Editing a minibinder against a DUF433 domain-containing protein

An arginine stands out on one helix of the target, where the first and last helices of the binder meet it through packing, hydrogen bonds and a salt bridge. Beside it runs a largely hydrophobic surface bordered by acidic residues. The target is a DUF433 domain-containing protein from Bacillota, and the binder is a helical minibinder of 70 residues.

Target sequence: MIPPIRLYLDSFYFMVGRMVIMETEKEIVDYFGRILKEYNSAVSMNTKILGNMPVMKGTRIPVSLIVACFRDGMALEEISNSYNVTLEDIEIAMNFVIKLLDFPFQN

Starting binder: MSKKRRRKLLKKFGKALGKRDEKFYEEFVERGEEALDIIEEKYGPEAADLFLEKLIEMFPEALEVEEEEQ

This is the structural model for those sequences.
Amino acid sequence: MIPPIRLYLDSFYFMVGRMVIMETEKEIVDYFGRILKEYNSAVSMNTKILGNMPVMKGTRIPVSLIVACFRDGMALEEISNSYNVTLEDIEIAMNFVIKLLDFPFQN
Amino acid sequence: MSKKRRRKLLKKFGKALGKRDEKFYEEFVERGEEALDIIEEKYGPEAADLFLEKLIEMFPEALEVEEEEQ
């Protein structure tokens, strides 16, 4: 795909905006990495999966899929049995998702 | 994206998260709105957009790739 005209229209803000966004992106990614380490009893990052999505530890099941199962109305016990993960690990993974929001509150 | 659009996406993700436990919905949305407001004030609106984008990139199944409006 060639994003031709839109790419050129944004070019004059490119240097300043890119520098600020790159620095902020690094801080966000570093924070998310720290939270992944804090919650590594139940979640991990699987580098084999493109996009570096968190997975339930010891599995290839993305945390995103667990959330989708909630959205679709699956009971916790049904999810636990279907993916062979404990209810405790599911709860820890959900708290991990909430903890990611604390980026601007960190001391 | 607009501040209203960010709030809508945050709530959509929060609804998925909290379908079985209202505690997770309430906590996710409350903390998320506060976080986005603080990031926007401190780093600008583009940074708030980036934070939300990075967050939801980790959870595409939860949102079913409904990002075409951005």
């Amino acid at each position: 795909m060639i994003p031709p005209i839109r790419l050129y229209l944004d070019s004059f803000y490119f240097m300043v905006g890119r520098m600020v966004i790159m620095e902020t992106e690094k801080e966000i990614v570093d924070y998310f990495g720290r939270i992944l380490k804090e919650y590594n009893s139940a979640v991990s990052m699987n580098t084999k999966i493109l996009g570096n999505m968190p997975v339930m530890k010891g599995t290839r099941i993305p945390v995103s899929l667990i959330v989708a199962c909630f959205r679709d109305g699956m009971a916790l016990e049904e999810i636990s049995n279907s993916y062979n993960v404990t209810l405790e690990d599911i709860e820890i993974a959900m708290n991990f998702v909430i903890k990611l929001l604390d980026f601007p509150f960190q001391n | 994206m607009s501040k209203k659009r960010r709030r809508k996406l945050l709530k959509k993700f929060g609804k998925a998260l909290g379908k079985r436990d209202e505690k997770f919905y309430e906590e996710f949305v409350e903390r998320g709105e506060e976080a986005l407001d603080i990031i926007e004030e401190k780093y600008g609106p583009e940074a708030a957009d980036l934070f939300l984008e990075k967050l939801i990139e980790m959870f595409p199944e939860a949102l079913e790739v409904e990002e075409e409006e951005q």

Every structure here, and every gain, loss or lack of change, is computed rather than measured. Each trial edits the parent sequence, meaning the best design so far, and is compared with it.

Trial 1. L55R replaces a leucine in binder helix 3 that rests against target Leu100. Following this edit, predicted binding is greatly reduced, and the edit is dropped. The variant cannot be placed reliably on the target, probably because a long, charged side chain suits this hydrophobic patch poorly.

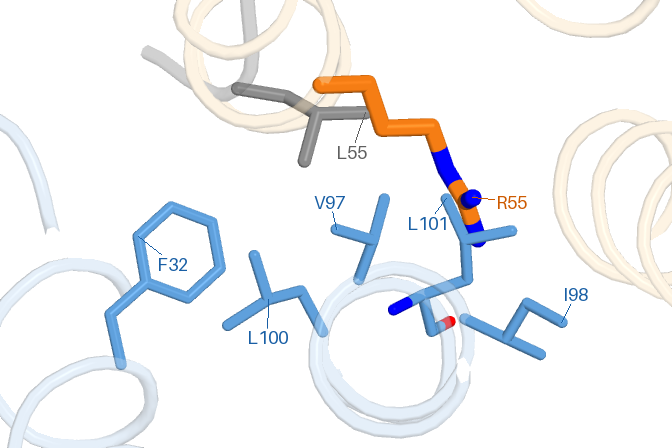
L55R is overlaid on the parent pose, with the old side chain gray, the new one orange, and target residues including Phe32, Leu100 and Leu101 blue. Here and below, any dashes link polar atoms that lie close in one sampled model; the discussion ignores those that don't recur across predictions.

Trial 2. F28L/R31H alters binder helix 2, where Phe28 touches target Val97 and Leu101, and Arg31 touches target Leu101 and pairs with Asp102. The modelled hold on the target stays about as it was, so neither edit is kept. Leu28 retains the same partners, while His31 hydrogen-bonds to target Asp102 and touches Leu101 and Phe105. Each seems to preserve the essential chemistry.

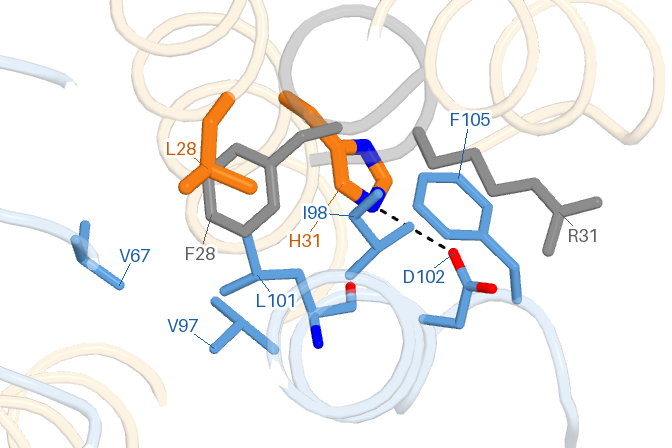
F28L/R31H is shown near target Val97, Leu101, Asp102 and Phe105, with the old binder overlaid on the new pose.

Trial 3. L63K changes a leucine in binder helix 4 that only grazes target Arg71. The edit severely compromises predicted affinity and is discarded. No dependable complex emerges, a result that the leucine's faint contact does not explain.

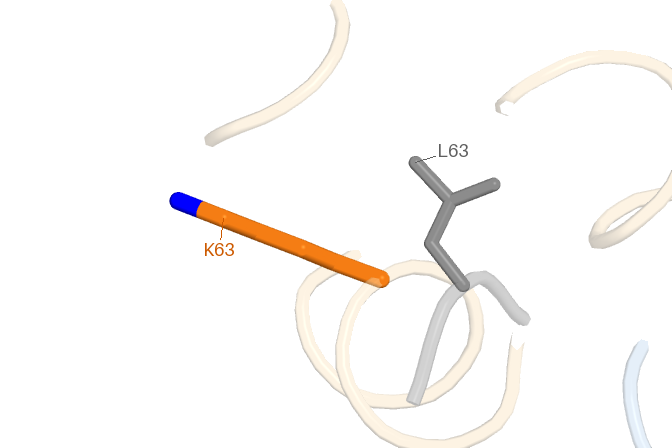
L63K is shown with no target residue near enough to draw.

Trial 4. A47Q/F59H changes binder Ala47, which brushes target Ile21 and Thr24, and binder loop residue Phe59, which lies against target Val63, Ser64, Val97 and Leu100. The modelled variant is seemingly a much weaker binder and is set aside. Its placement is uncertain. A polar histidine may fit the phenylalanine's hydrophobic surroundings badly, although the glutamine could also contribute.

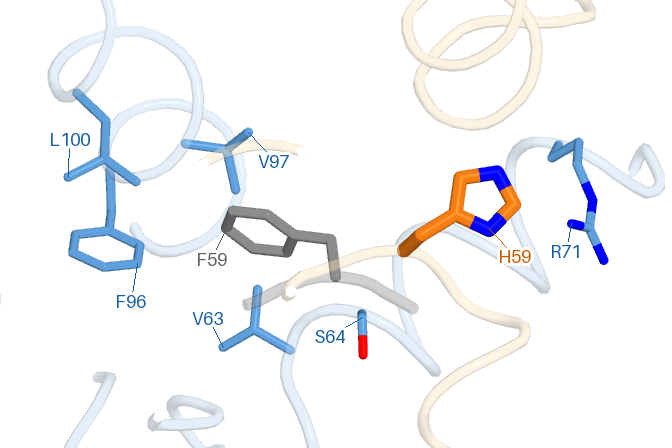
F59H is shown among target Val63, Ser64, Val97 and Leu100.

Trial 5. K19M/I39E/L55F alters the binder's contacts with target Phe70 and Arg71 (from Lys19), Phe103 and Pro104 (from Ile39), and Leu100 (from Leu55). The computed outcome is a strongly destabilized complex, and the parent sequence stands. With no trustworthy pose to inspect, a charge beside target Phe103 and crowding at binder position 55 are both plausible causes.

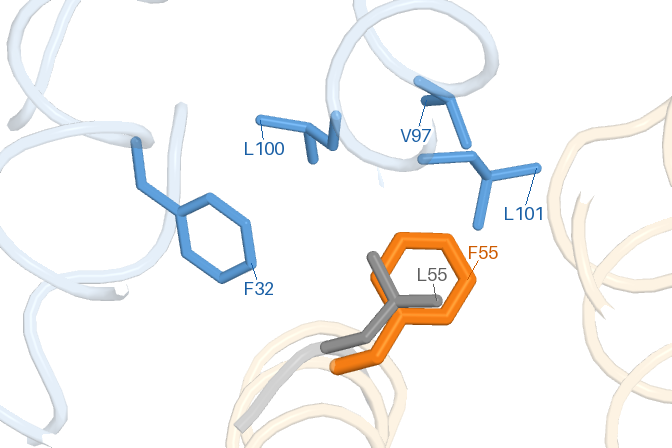
L55F is overlaid on the parent pose beside target Phe32, Val97, Leu100 and Leu101.

Trial 6. A16I/F24Y enlarges binder Ala16, which touches target Arg71, and adds a hydroxyl to binder Phe24, which lies on target Met94 and Ile98. With these edits, binding is expected to improve, and the variant becomes the parent sequence. Ile16 reaches target Val67 as well as Arg71, and Tyr24 keeps the old ring's partners, although binder Phe13 loses its packing. Better hydrophobic filling may help, but the edits are not tested separately.

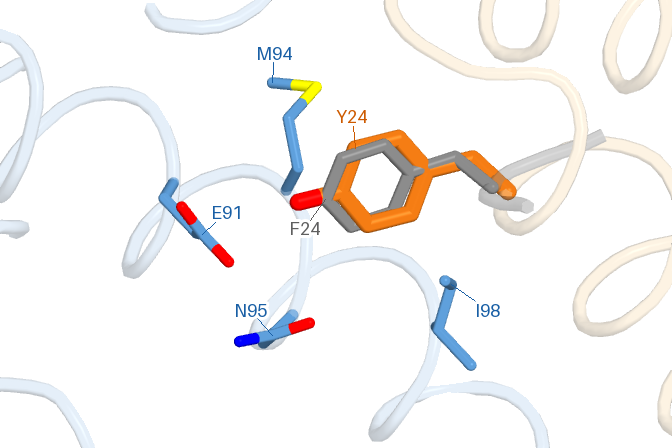
F24Y is shown with target Glu91, Met94, Asn95 and Ile98.

Trial 7. R31K replaces the binder arginine that lies against target Leu101 and Phe105 and pairs with Asp102. Following the edit, predicted binding is essentially unaltered, and Arg31 stays. Lysine keeps both the salt bridge and the Leu101 contact, suggesting that either positive side chain serves.

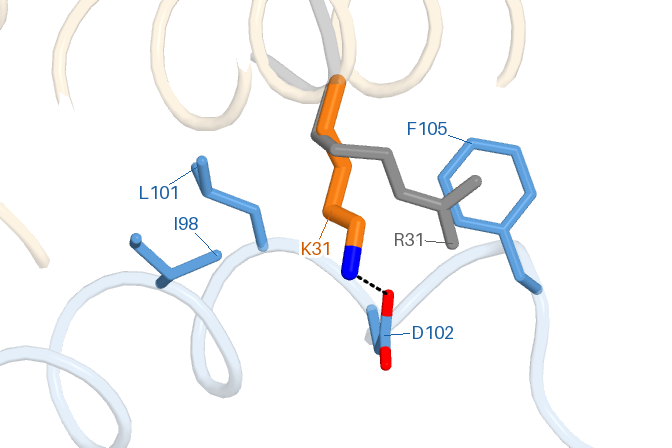
R31K is shown with target Ile98, Leu101, Asp102 and Phe105.

Trial 8. K54H/E61Y/E66L changes binder Lys54, which pairs with target Glu25 and touches Ile28; binder Glu61, which hydrogen-bonds to target Ser64 and Arg71; and binder Glu66, which has no lasting contact. The modelled hold remains much as it was, and the edits are not kept. His54 hydrogen-bonds to target Glu25, while Tyr61 keeps its backbone bonds and spreads over target Met53, Pro62 and Leu65. New packing may offset the lost salt bridge.

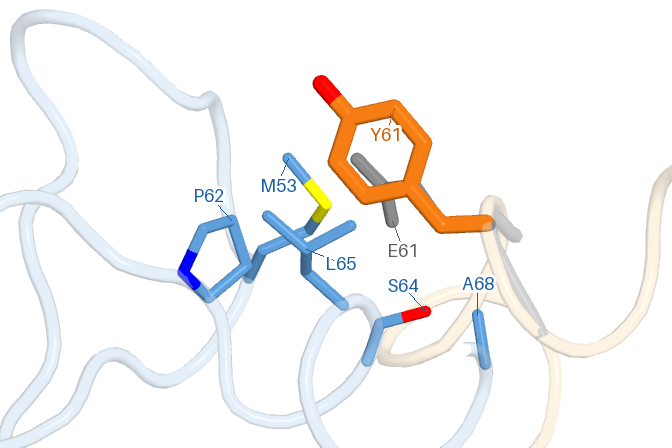
E61Y is shown with target Met53, Pro62, Ser64 and Leu65.

Trial 9. R20A shortens an arginine in binder helix 1 that touches target Phe70 and Leu76 and pairs with Glu91. The edit boosts predicted affinity and is carried forward. Ala20 keeps only the Phe70 contact, and target Val97 now meets binder Phe13 instead of Leu17. Perhaps the salt bridge does not repay the cost of ordering a long, flexible side chain.

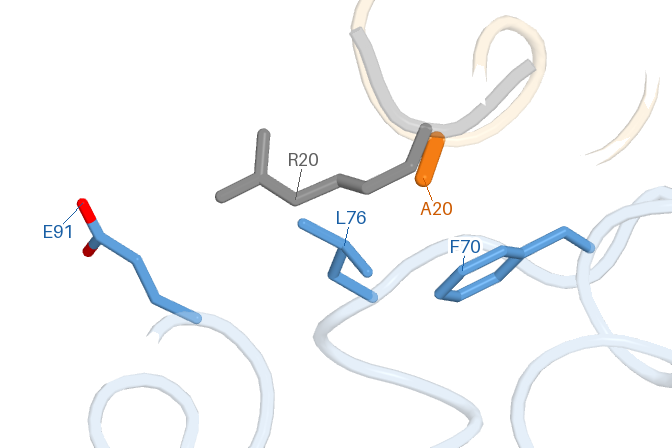
R20A is shown with target Phe70, Leu76 and Glu91.

Trial 10. I16E/L17Q puts polar groups at binder positions that both touch target Val67, with Ile16 also meeting target Arg71. The modelled variant appears to bind far more weakly and is dropped. Neither new residue holds a contact, and binder Lys19 leaves target Phe70 and Arg71. This face of helix 1 probably needs hydrophobic side chains to stay seated.

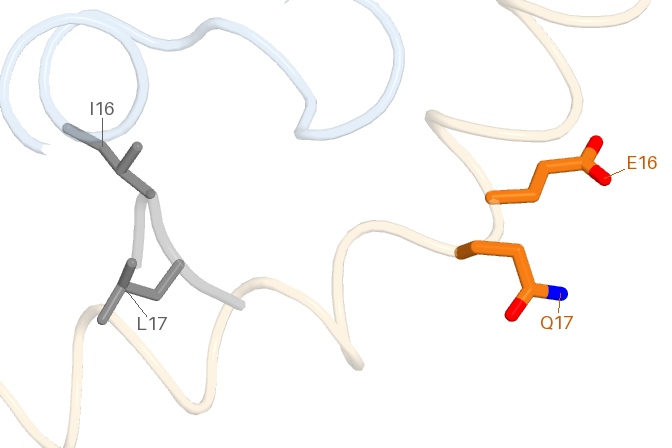
I16E/L17Q is shown with the old binder overlaid on the new pose and no target residue near enough to draw.

Trial 11. E34I/L50N/F59Y alters the binder's contacts with target Phe105 (from Glu34), Glu25 and Ile28 (from Leu50), and Val63, Ser64 and Val97 (from Phe59). The computed outcome is a much less stable complex, so nothing is kept. Ile34 only skims its partner, Asn50 disengages, and Tyr59 loses target Val63. Any of these packing losses could contribute.

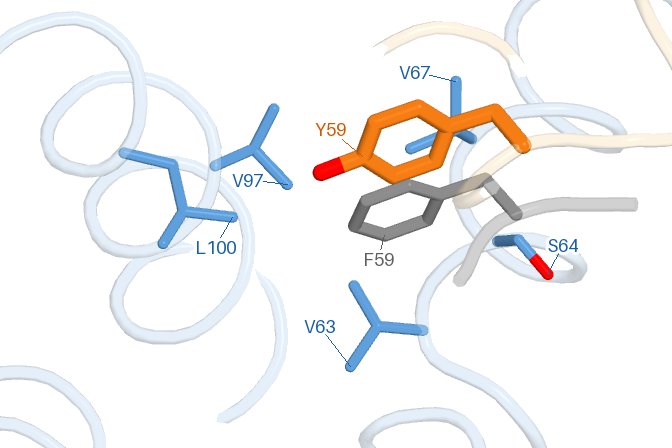
F59Y is shown among target Val63, Ser64, Val67, Val97 and Leu100.

Trial 12. Y24F/R31K/P60E alters the binder's contacts with target Met94 and Ile98 (from Tyr24), Leu101 and Asp102 (from Arg31), and Met53 (from Pro60). With these edits, binding is expected to weaken, and the parent sequence stands. Phe24 and Lys31 keep their partners, but Glu60 leaves target Met53, and binder Glu61 loses its backbone bond to target Ser64. Proline may hold this backbone in shape, though the missing tyrosine hydroxyl could also matter.

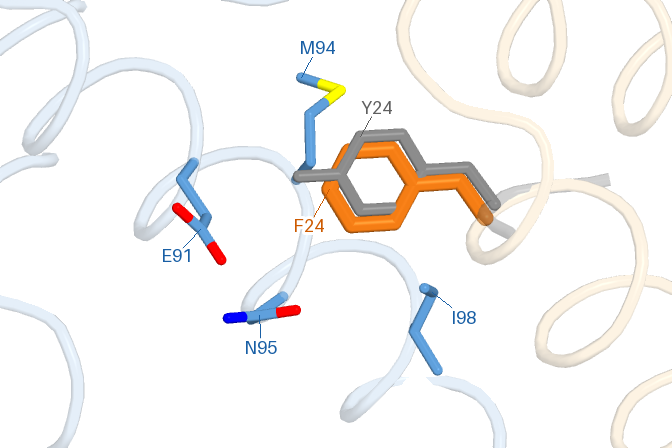
Y24F is shown with target Glu91, Met94, Asn95 and Ile98.

Trial 13. E27D/R31E/E46K changes binder Glu27, which lies on target Ile98; binder Arg31, which pairs with target Asp102; and binder Glu46, which grazes target Ile21. Following these edits, predicted binding is sharply reduced, and they are discarded. No reliable pose is found. Repulsion between Glu31 and target Asp102 is a likely contributor, consistent with the tolerance for histidine and lysine there.

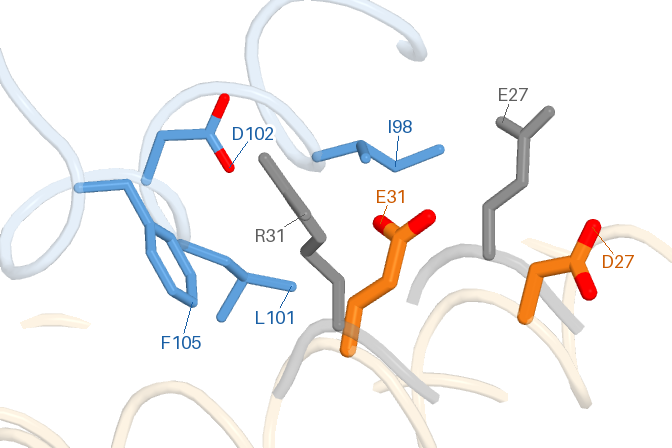
E27D/R31E is overlaid on the parent pose near target Ile98, Leu101, Asp102 and Phe105.

Trial 14. L55H/E61R replaces the binder leucine on target Leu100 and the binder glutamate bonded to target Ser64. The edits leave the predicted hold far looser and are dropped. The binder finds no settled placement. Because position 61 accepts tyrosine and every variant lacking Leu55 fares badly, suspicion falls mainly on the histidine.

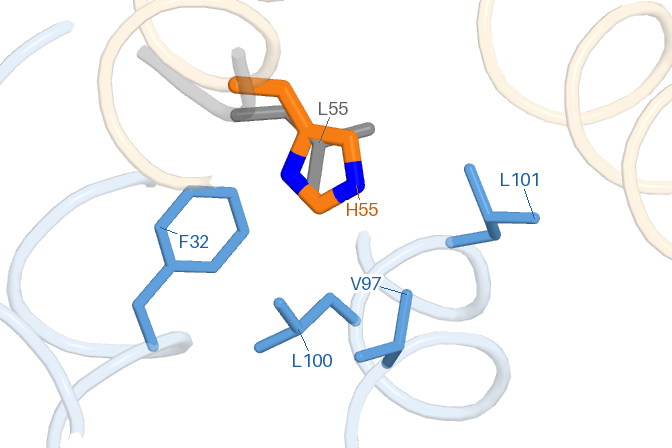
L55H is overlaid on the parent pose beside target Phe32, Val97, Leu100 and Leu101.

Trial 15. F13K/Y43E/E64K changes binder Phe13, on target Val67 and Val97; binder Tyr43, on target Thr24; and binder Glu64, paired with target Arg71. The combination compromises predicted affinity and is not kept. Neither lysine holds a contact, and Glu43 only brushes target Thr24. Lost packing may combine with like charges near target Glu27 and Arg71.

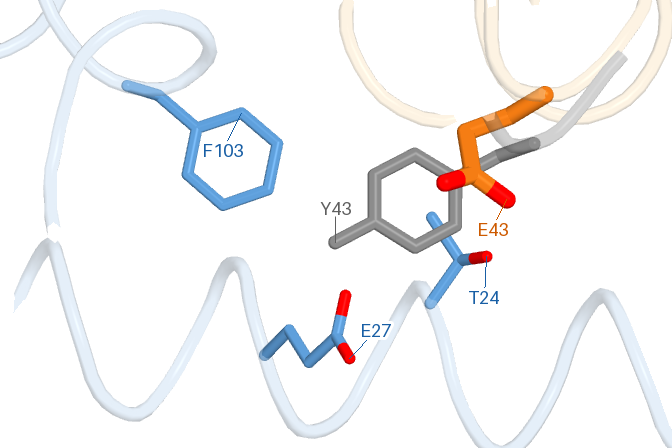
Y43E is shown with target Thr24, Glu27 and Phe103.

Trial 16. K19E/Y24F/R31E reverses the binder charges beside target Arg71 (Lys19) and Asp102 (Arg31), and removes the hydroxyl from the ring on target Met94 and Ile98. The modelled variant is seemingly a far weaker binder and is set aside. Its pose is unresolved. Repulsion from target Asp102 is again plausible, but R31E is never tested alone.

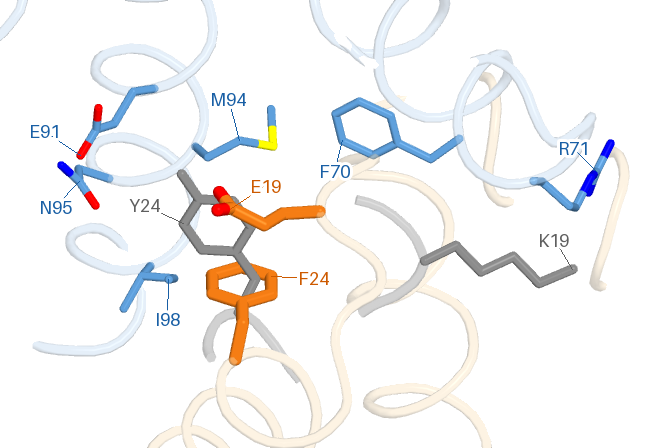
K19E/Y24F is overlaid on the parent pose near target Phe70, Arg71, Met94 and Ile98.

Trial 17. V29M/I38A/Y43K alters binder helix 2, where Val29 has no lasting contact, Ile38 meets target Pro104 and Phe105, and Tyr43 meets target Thr24. The computed outcome is a more stable complex, and all three edits enter the parent sequence. Met29 stays uninvolved, Ala38 keeps both partners, and Lys43 forms a salt bridge with target Glu27. That pairing is a plausible cause, though no trial isolates it.

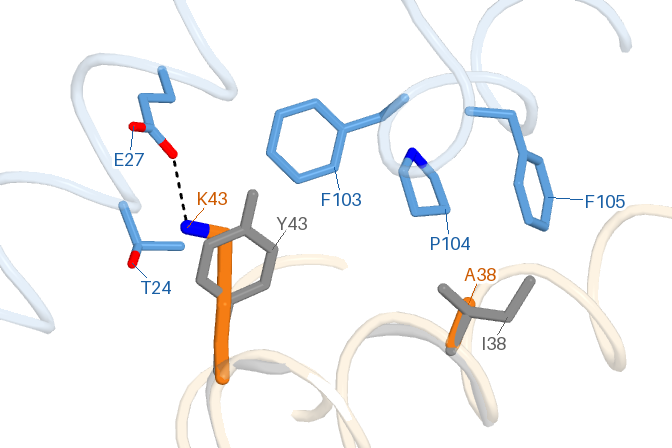
I38A/Y43K is shown with target Thr24, Glu27, Phe103, Pro104 and Phe105.

Trial 18. E34F/V65Y/E69H changes binder Glu34, on target Phe105, along with binder Val65 and Glu69, which have no consistent partners. With these edits, binding is expected to be largely untouched, and they are not adopted. Phe34 still meets target Phe105 and the other two stay free, so the added rings apparently offer little.

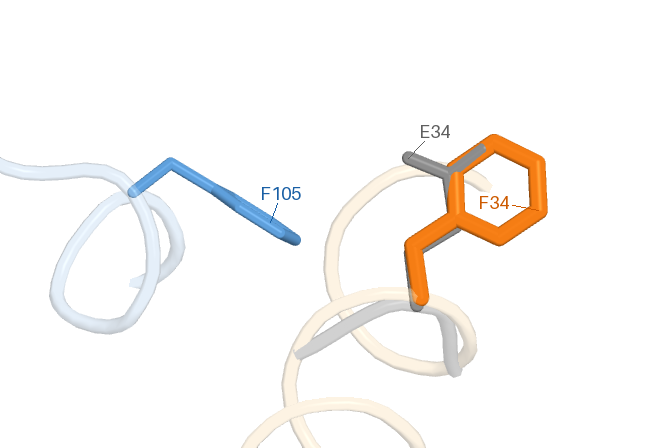
E34F is shown beside target Phe105.

Trial 19. V65A trims a valine in binder helix 4 that makes no lasting contact. Following the edit, predicted binding is about the same, and Val65 stays. Ala65 merely grazes target Arg71, which suggests a peripheral position.

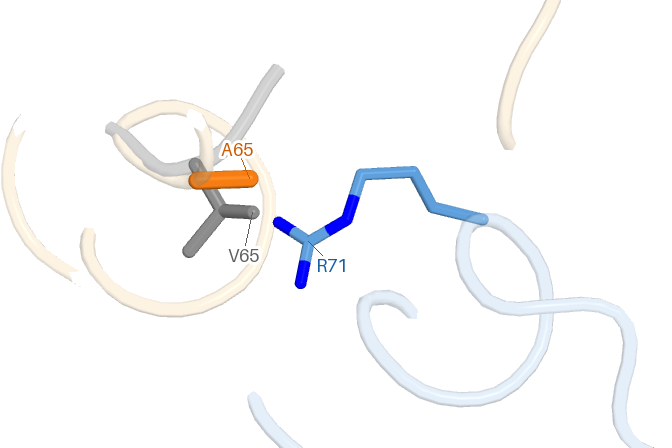
V65A is shown beside target Arg71.

The best design is the variant from trial 17, carrying A16I/R20A/F24Y/V29M/I38A/Y43K. It is predicted to bind far better than the starting design, and its interface is modelled with confidence.

Final binder: MSKKRRRKLLKKFGKILGKADEKYYEEFMERGEEALDAIEEKKGPEAADLFLEKLIEMFPEALEVEEEEQ

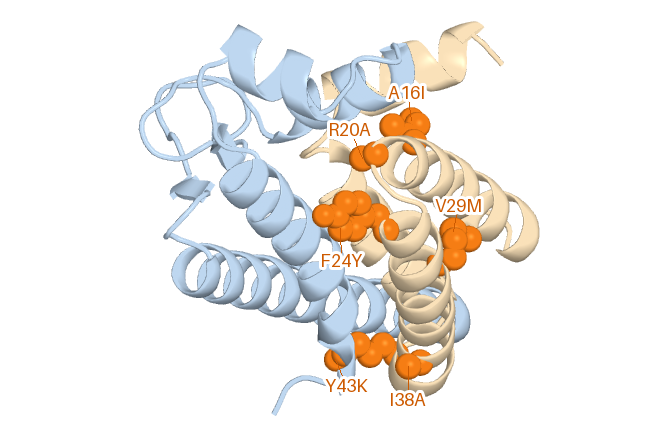
The final complex is shown with the target pale blue, the binder pale orange, and side chains that differ from the start as orange spheres.

The predictions favor a binder that covers the target's hydrophobic surface with nonpolar side chains. Binder Ile16 and Leu17 sit on target Val67, binder Leu55 on target Leu100, and binder Phe59 among target Val63, Val67 and Val97. Binder Ile39, Leu50 and the untested Phe51 extend this cover toward target Ile28 and Phe103. On the binder, position 24 is aromatic throughout, position 28 accepts phenylalanine or leucine, and alanine is preferred to arginine at position 20. Binder Pro60 may support the neighboring backbone bonds to target Ser64.

At the acidic rim, the predictions favor positive or hydrogen-bonding side chains: arginine, lysine or histidine at binder position 31 for target Asp102, lysine at 43 for target Glu27, and lysine or histidine at 54 for target Glu25. They disfavor glutamate at binder positions 31 and 43, polar replacements at 16, 17, 55 and 59, and, for unexplained reasons, lysine at 63. Of these warnings, only L55R and L63K rest on single edits, and the rest are inferred from combinations.